# Antibody variants against a YgiT-type zinc finger protein

The antibody covers a patch of strands, an adjoining cysteine-bearing loop and the edge of a helix on a YgiT-type zinc finger protein from Paenibacillaceae.

Target sequence: MAVMKVRCARCGENVVLQVKQYIVNNAIAWSEAYSCVNCGNEVVSDDWGDQTPNEVRKAILEQEGEWELVILKHGENKSRFLRKLRDALSLTLQKVSDLCKKIPGTLIAGTFQEMLLLKIRLALPDEDISINRVK

Starting antibody Fv: VH: QVQLVQSGAEVKKPGASVKVSCKAFGYGANEGPVHWVRQAPGQGLEWVGWITMDSGKTNYAQKFQGRVTMTRDTSISTAYMELSRLRSDDTAVYYCARPGSYHIGLAIWGQGTMVTVSS VL: DIQMTQSPSSVSASVGDRVTIACRASESIEDDLNWYQQRPGKAPQLLIYAADHLESGVPSRFSGSGSGTDFTLTINSLQPEDFATYYCQQDDKAPYTFGGGTKLEIK

Backbone model:
């Protein structure tokens, strides 16, 4: 969970906005919440869509760290792996093929929840895939 | 994302009042504070005050206390700044501005409204 | 009120130069310091918030640093479009005062 300084929508005083990502329905969602000590306003909001807002994602990366998805083996069916990766990342097969050349090694990096979702979607054996903190 | 559009230029005599409007367009138009900042010709920026669109709470710089009144109309997503008992040194461009969604810095600015006070 | 002292009041530099602008608060404002760019005849534009956070869409050659009372804005590899006036502002305690400005001129 990360924090950001914003202004209370009701009274204008500074408040600490709590933000986090989570996984729901096979997609990244995020939540935002604060309680204003000055006027008692309480805000809780959950949203999901194409992408987490850039500022929220940057705060999560800065405060919770960057995480890498490391793959030792792509499994016995490379074509199936490439299709899963293409679908998960919404990339061309050529770009996905270029990513696959990094195996064994770090495939991609991002937030913990982004790496966790990708791990779930790839469904590789646990000994062949891991999520490690980079920073 | 939010855009701010201000009313047109005004020419006033000393002792008069002026009311500048700032209409917001887009998501969140009726949320959070609208700040007012002025700039006299060739001079720096000066904070005048703010009003929250939600509650109508105001905060004025002491220099303007008693002469400035800020109001808003949430039905048209518009904030107003009225400055009374005008004098020649109130001649300035008056800006409205708002914070960004995830910080307190003034990320969104209106185009400015020139107010000229001359005899 | 918190006074913001900006220096220098003007600076001349060439394209490609590194320029540093200072801002000093009369009391601690933690990291509640913004930097704005204003081109002639235009509204100010936010460059940096929270002392060192780059606003979305601002080129990476801009950076901010500092905390407490002493802050700097740095422009690495000055470009022709950077010719403008720069203002700091504290947003810790109202009134949210601005520095006096620094006019950046190209030689």
């Amino acid at each position: 969970m990360a924090v950001m300084k914003v202004r209370c929508a009701r009274c204008g005083e500074n408040v600490v906005l709590q933000v986090k990502q989570y996984i729901v329905n096979n997609a990244i969602a995020w939540s935002e919440a604060y309680s204003c000590v000055n006027c008692g306003n309480e805000v809780v909001s959950d949203d999901w869509g194409d992408q987490t807002p850039n500022e929220v994602r940057k705060a999560i990366l800065e405060q919770e760290g960057e995480w890498e998805l490391v793959i030792l083996k792509h499994g016995e069916n490379k074509s199936r792996f490439l299709r899963k990766l293409r679908d998960a990342l919404s990339l061309t097969l050529q770009k996905v093929s270029d990513l696959c050349k990094k195996i064994p090694g770090t495939l991609i990096a991002g937030t913990f929840q982004e790496m966790l979702l990708l791990k779930i979607r790839l469904a590789l054996p646990d000994e062949d895939i891991s999520i490690n903190r980079v920073k | 994302q939010v855009q701010l559009v201000q009313s047109g230029a005004e020419v006033k005599k000393p002792g008069a009042s002026v009311k500048v409007s700032c209409k917001a367009f887009g998501y969140g138009a009726n949320e959070g504070p609208v700040h007012w900042v002025r700039q006299a010709p060739g001079q720096g920026l000066e904070w005048v005050g703010w009003i929250t669109m939600d509650s109508g709470k105001t905060n004025y710089a002491q220099k303007f206390q008693g002469r400035v009144t800020m109001t808003r109309d949430t039905s048209i997503s518009t904030a107003y700044m009225e400055l009374s008992r005008l004098r020649s040194d109130d001649t300035a461009v008056y800006y409205c501005a708002r914070p960004g969604s995830y910080h307190i810095g003034l990320a969104i600015w209106g185009q400015g409204t020139m107010v000229t006070v001359s005899s | 009120d918190i006074q913001m002292t900006q220096s220098p009041s003007s600076v001349s530099a060439s394209v490609g130069d590194r320029v540093t602008i200072a801002c000093r608060a009369s009391e601690s404002i933690e990291d509640d310091l913004n930097w704005y760019q204003q081109r002639p005849g235009k509204a100010p534009q936010l460059l940096i918030y929270a002392a060192d956070h780059l606003e979305s869409g601002v080129p990476s050659r801009f950076s901010g640093s500092g905390s407490g009372t002493d802050f700097t804005l740095t422009i690495n590899s000055l470009q022709p479009e950077d010719f403008a006036t720069y203002y700091c502002q504290q947003d810790d305690k109202a009134p949210y005062t601005f520095g006096g400005g620094t006019k950046l001129e190209i030689k």

All structures and effects on binding are computed, not measured. Numbering is sequential along each chain, and VH and VL mark the antibody's heavy and light chains.

At the start, CDR-H2 lies against target R10, C11 and G12. In CDR-H3, VH Y102 sits between strands and helix, while VH I104 follows target K5, V6 and R7. Each variant is made from, and compared with, the working design, meaning the best so far.

## The strand and loop from target K5 to G12

Does VH G32→D/VH K57→R/VL D32→A improve binding over the starting design?

Result: No, predicted binding declines sharply, and no reliable pose emerges. Alanine cannot keep the salt bridge from VL D32 to target K5, which may contribute. VH K57, originally against target C11, and VH G32, with no stable contact, also change, so the cause is uncertain.

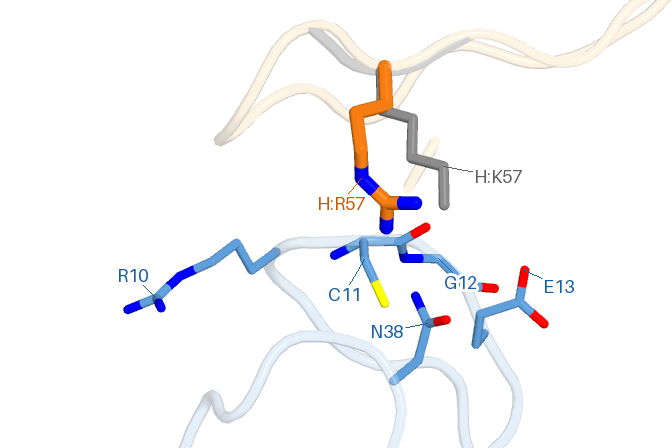
VH K57→R overlaid on the earlier pose near target C11 and E13, with the old side chain gray, the new one orange and target residues blue. Throughout, dashed lines are the polar contacts of just the one model drawn; only those that persist from model to model count as bonds in the text.

Is VH G32→Q/VH P33→L a stronger binder?

Result: Yes, it is predicted to be much stronger and becomes the working design. Proline rests against target R7, whereas leucine reaches target G12 too. VH position 32 makes no lasting contact either way. Better nonpolar packing is a plausible explanation, though glutamine could help indirectly.

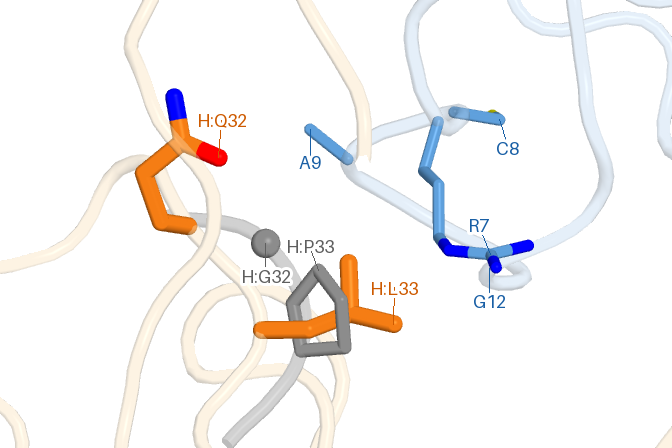
VH P33→L/VH G32→Q beside target R7, C8, A9 and G12.

## CDR-H3 and its neighbours

How does VH T52→E/VH Y102→W alter the interaction?

Result: The modelled interaction is greatly diminished, with no dependable pose. VH Y102 nestles in a pocket of target M4, L17, E32, P53, E55 and V56, hydrogen bonding to that E32. Tryptophan is bulkier and lacks the hydroxyl, while glutamate adds charge where VH T52 skims the target loop. Either could be responsible.

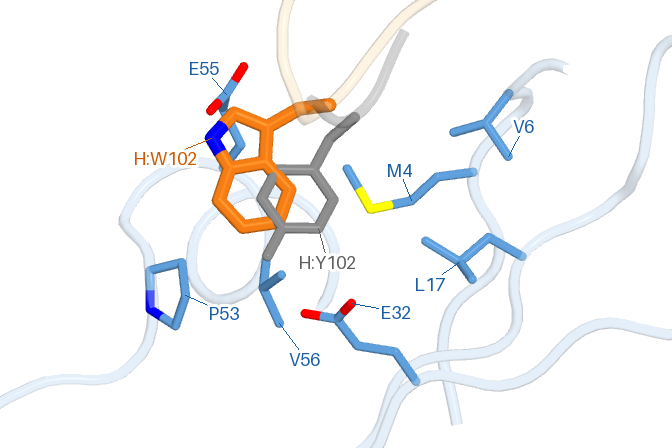
VH Y102→W overlaid on the earlier pose among target M4, L17, E32 and V56.

With VH H103→L/VH I104→P, does binding drop?

Result: Yes, predicted binding drops steeply, and the antibody cannot be placed with confidence. VH H103 only grazes the target, but VH I104 lies along target K5, V6 and R7. Proline restricts the backbone and may distort this part of CDR-H3.

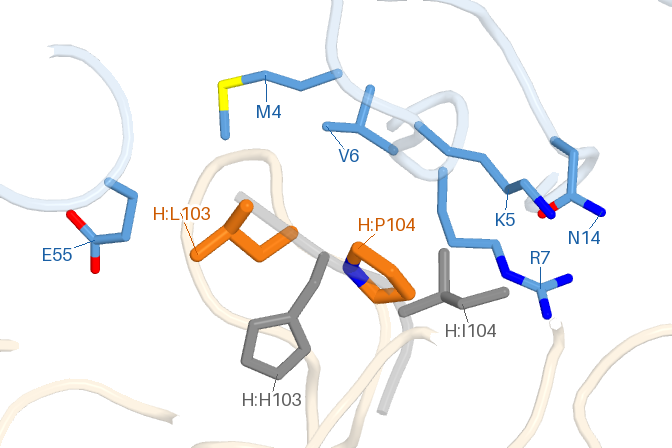
VH H103→L/VH I104→P near target K5, V6, R7 and E55.

Does VH W50→L/VL D91→Q improve on the working design?

Result: No, computed binding declines. Leucine loses tryptophan's contact with target G12, while VL position 91 keeps its backbone hydrogen bond to target R7. Losing the broad ring may be the main cost, and a new salt bridge between VL E30 and target K5 does not rescue the variant.

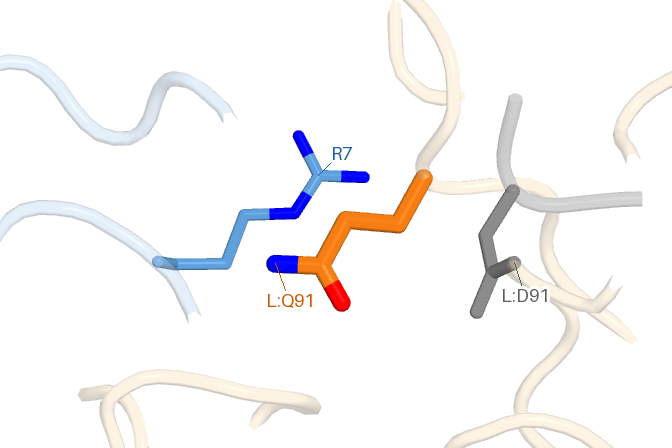
VL D91→Q beside target R7.

Is VH Y102→M/VH H103→W/VL Y96→T a stronger binder?

Result: No, it is predicted to be far weaker and has no trustworthy pose. The changes remove the rings and hydroxyls with which VH Y102 engages target E32 and VL Y96 engages target R7. They also enlarge the lightly contacting VH position 103, so several causes are possible.

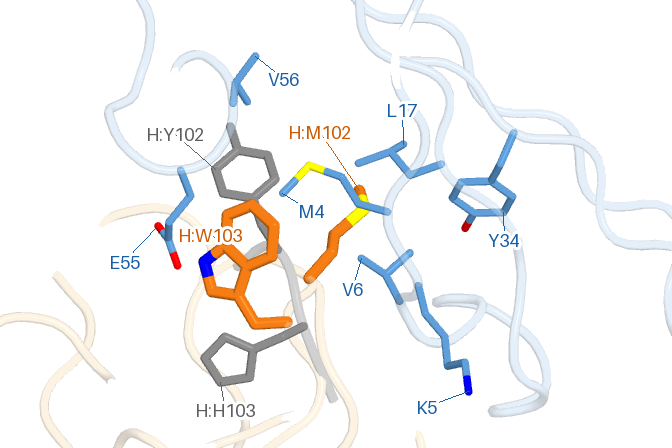
VH Y102→M/VH H103→W overlaid on the earlier pose near target M4, L17 and E55.

What does VH S101→K/VH I104→T do to the interaction?

Result: The predicted interaction is enhanced, and both changes carry forward. Lysine brushes target V6, as serine does, and also approaches target E32, where opposite charges may help. Threonine keeps isoleucine's packing against target V6 and R7, though not K5 in this model. These small shifts do not clearly explain the gain.

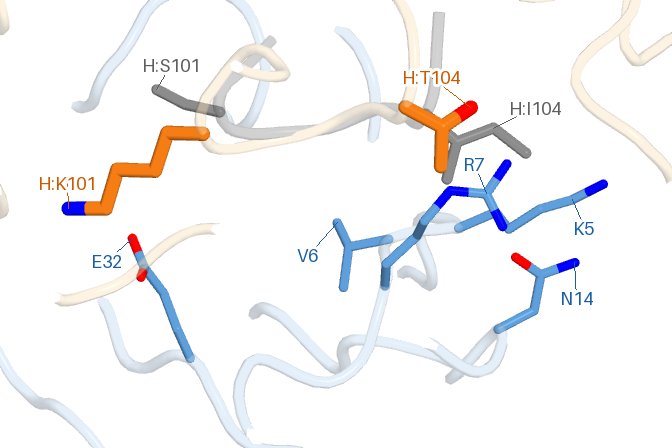
VH S101→K/VH I104→T near target V6, R7 and E32.

Does binding drop with VH G28→T/VH H103→I/VH T104→L?

Result: Yes, modelled binding drops. VH position 28 still makes no stable contact, and VH position 103 stays peripheral. Leucine adds contacts with target K5 and N14, but VH T52 and VH D54 stop packing against target R10, and the backbone hydrogen bond of VL D91 moves from target R7 to N14. Extra bulk may unsettle the fit elsewhere.

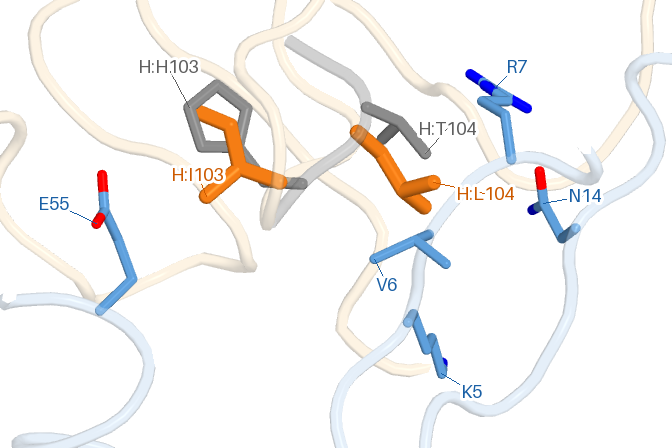
VH H103→I/VH T104→L near target K5, R7, N14 and E55.

## The pocket around target E32

Does VH D54→E/VH Y102→A improve binding?

Result: No, predicted binding declines greatly, leaving no reliable pose. VH D54 forms a salt bridge with target R10, and glutamate preserves the necessary charge. Alanine cannot fill the tyrosine's pocket or bond to target E32, making it the likelier cause.

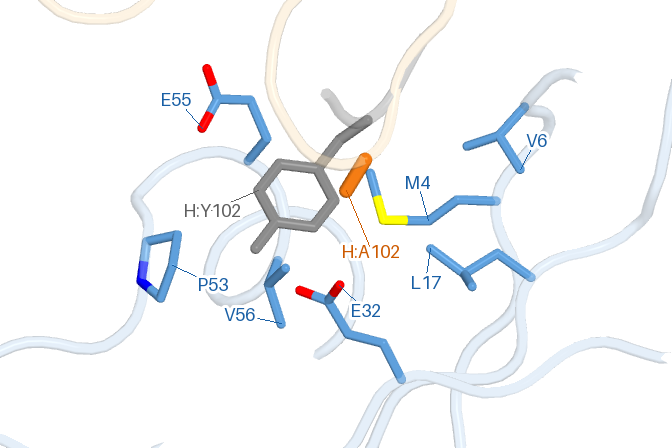
VH Y102→A among target M4, L17, E32 and V56.

Is VH K101→R/VH Y102→I/VL D91→Q a stronger binder?

Result: No, it is computed to be much weaker. Arginine turns lysine's light touch on target E32 into a salt bridge, and VL Q91 keeps the backbone bond to target R7. Isoleucine retains much of tyrosine's packing but loses target E32 and P53, while VH T104 loses its packing against target R7. Nonpolar bulk alone seems insufficient in this pocket.

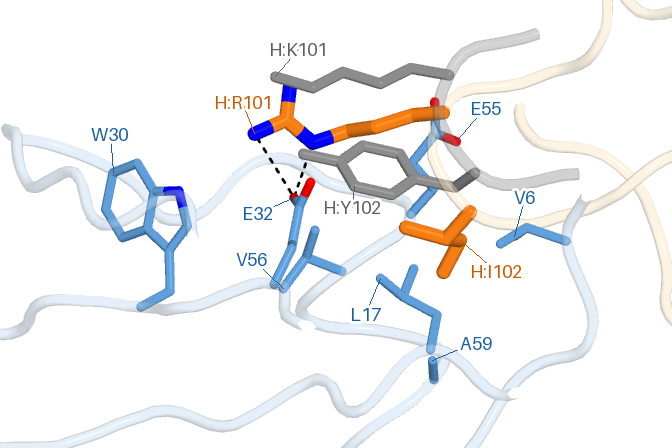
VH K101→R/VH Y102→I near target L17, E32, E55 and V56.

How does VH L33→G/VH Y102→A affect the interaction?

Result: The predicted interaction is severely diminished, and the pose is uncertain. Glycine removes the side chain lying against target R7 and G12, and alanine removes the ring from the pocket. Both losses may matter.

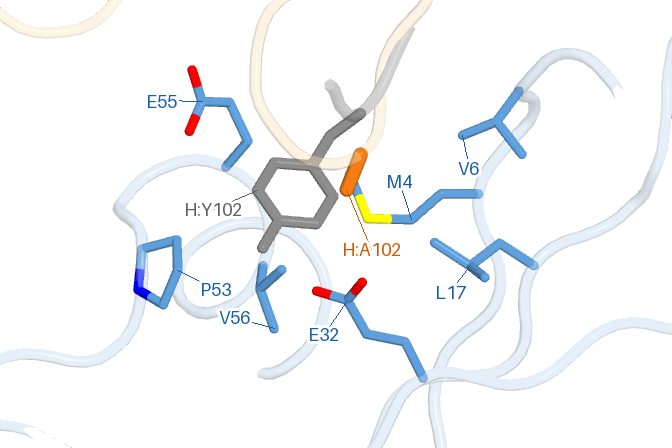
VH Y102→A beside target L17, E32, P53 and E55.

With VH S55→E/VH Y102→W, does binding fall?

Result: Yes, computed binding falls a long way. Glutamate trades serine's hydrogen bond to the backbone of target R10 for a salt bridge with that residue. Tryptophan touches the same pocket residues as tyrosine but loses the hydrogen bond to target E32. Either lost bond could matter, as could a new close approach of like charges, VL E55 and target E55.

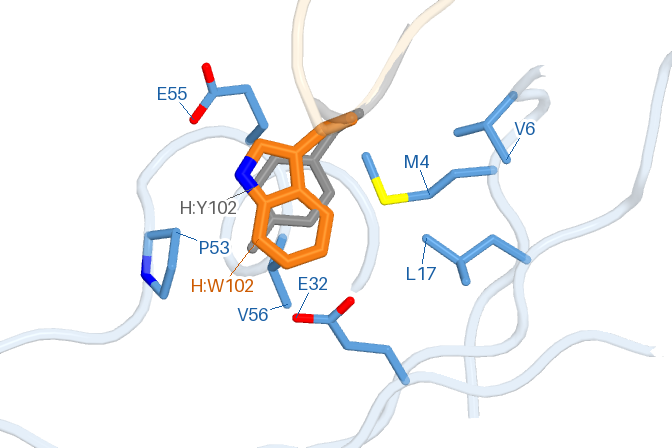
VH Y102→W among target M4, E32, P53 and V56.

## The surface around target R7

Does VH E31→T/VH L33→V/VL Y96→L improve binding?

Result: Yes, predicted binding improves, and all three changes join the working design. VH position 31 still grazes target A9. VH V33 and VL L96 touch target R7 more lightly than their predecessors, tyrosine's hydrogen bond disappears, and VH D54 eases off target R10. However, VH W50 gains packing against target R7 and E13, and VL D91 gains a backbone hydrogen bond to target N14. Smaller side chains may let their neighbours settle closer.

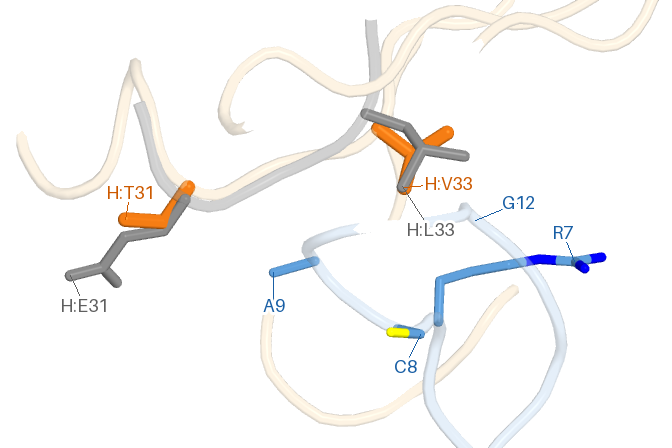
VH E31→T/VH L33→V beside target R7, C8, A9 and G12.

## The light-chain and CDR-H2 flanks

Is VH K57→Y/VL D31→N/VL D92→R a stronger binder?

Result: No, it is expected to bind about as well and is not kept. Tyrosine rests on target C11 as lysine does, and VL position 31 still skims target K5. Arginine brings a like charge near that lysine but preserves the backbone hydrogen bond to target N14.

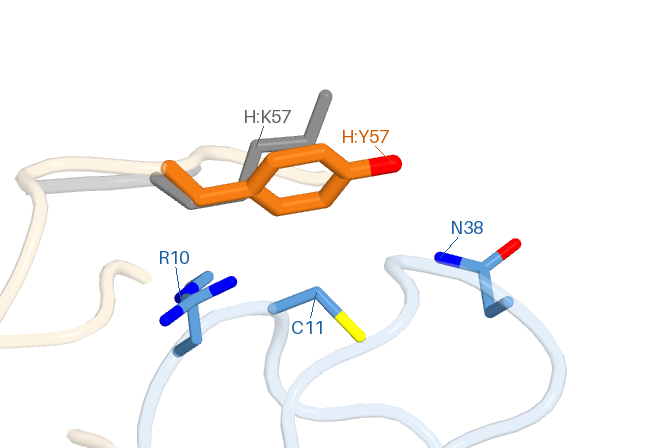
VH K57→Y near target R10, C11 and N38.

How does VL D32→K/VL D91→G alter the interaction?

Result: The modelled interaction is greatly diminished, and the antibody adopts a different pose. VL D32 pairs with target K5, whereas its replacement pairs with target E13. VL position 91 loses its backbone bonds to target R7 and N14 and merely brushes target C11. Charge reversal may drive the shift, although glycine's flexibility could contribute.

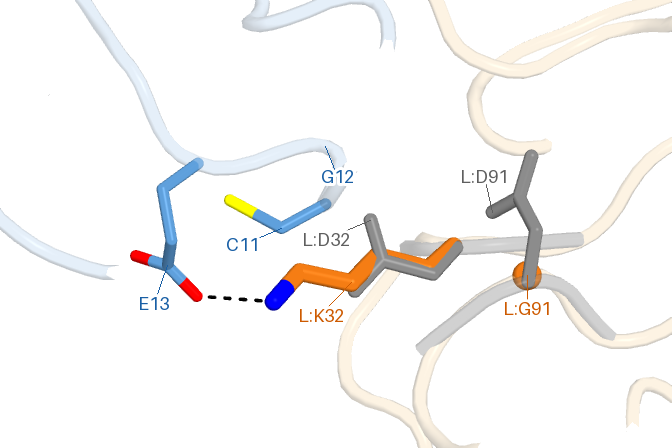
VL D32→K/VL D91→G near target C11, G12 and E13, with the old binder overlaid on the new pose.

Does binding drop with VH D54→E/VL D92→S?

Result: No, predicted binding holds steady, and the working design stays unchanged. Where VH D54 only grazes the loop, the longer glutamate meets target A9 and forms a salt bridge with target R10, without evident net benefit. Serine keeps the backbone bond to target N14.

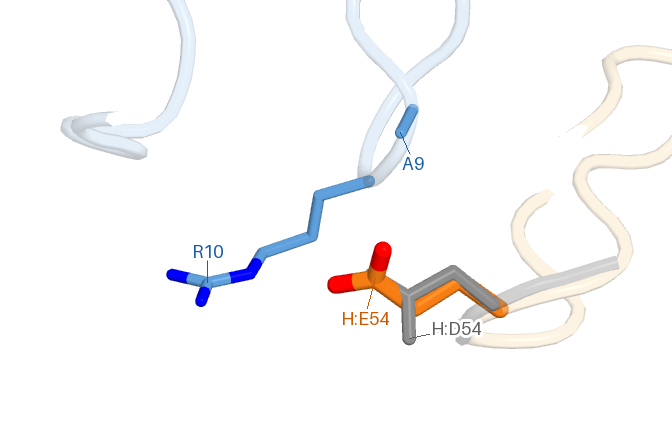
VH D54→E beside target A9 and R10.

Does VH T52→D/VL E30→Q/VL D92→L improve binding?

Result: No, predicted binding declines sharply, with no dependable pose. VH T52 fits against target A9, R10 and C11, hydrogen bonding to the loop's backbone, a role that charged aspartate may fill poorly. Glutamine also cannot keep the salt bridge from VL E30 to target K5. Whether VL L92 keeps the backbone bond to target N14 is unknown.

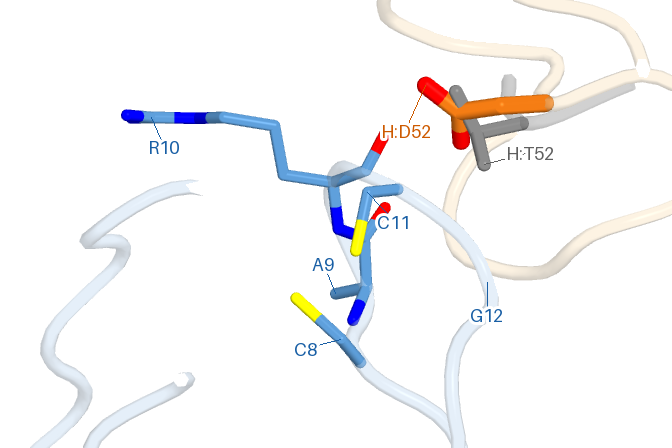
VH T52→D beside target A9, R10 and C11.

## The whole interface

The best design overall carries VH E31→T/VH G32→Q/VH P33→V/VH S101→K/VH I104→T/VL Y96→L relative to the start. It is predicted to bind far better, with a confidently modelled interface.

Final sequences: VH: QVQLVQSGAEVKKPGASVKVSCKAFGYGANTQVVHWVRQAPGQGLEWVGWITMDSGKTNYAQKFQGRVTMTRDTSISTAYMELSRLRSDDTAVYYCARPGKYHTGLAIWGQGTMVTVSS VL: DIQMTQSPSSVSASVGDRVTIACRASESIEDDLNWYQQRPGKAPQLLIYAADHLESGVPSRFSGSGSGTDFTLTINSLQPEDFATYYCQQDDKAPLTFGGGTKLEIK

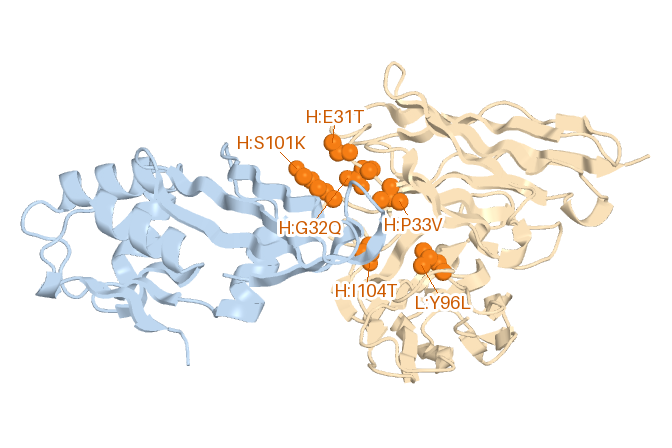
The final complex, with the target pale blue, the binder pale orange and side chains that differ from the start as orange spheres.

The predictions favor tyrosine at VH 102, where its ring fills a partly nonpolar pocket and its hydroxyl can bond to target E32. Every variant with alanine, methionine, isoleucine or tryptophan there fares far worse. Because changes always come in groups, this and the other preferences are inferences.

Along the target loop, the favored residues are a broad aromatic at VH 50 and small hydroxyl side chains at VH 52 and VH 55, which bond to the backbone of target R10. Around target R7, moderate size appears to suit: valine at VH 33, threonine at VH 104 and leucine at VL 96. Acidic VL E30 and VL D32 complement target K5, while VL D91 makes backbone hydrogen bonds with target R7 and N14. VH 57 and VL 92 seem more tolerant, and VH 54 accepts either acid.

The predictions argue against an acid at VH 52, a smaller residue at VH 50, proline at VH 104, and the loss of aspartate at VL 32 or VL 91. They favor preserving the tyrosine pocket and the existing fit over adding salt bridges or bulk around them.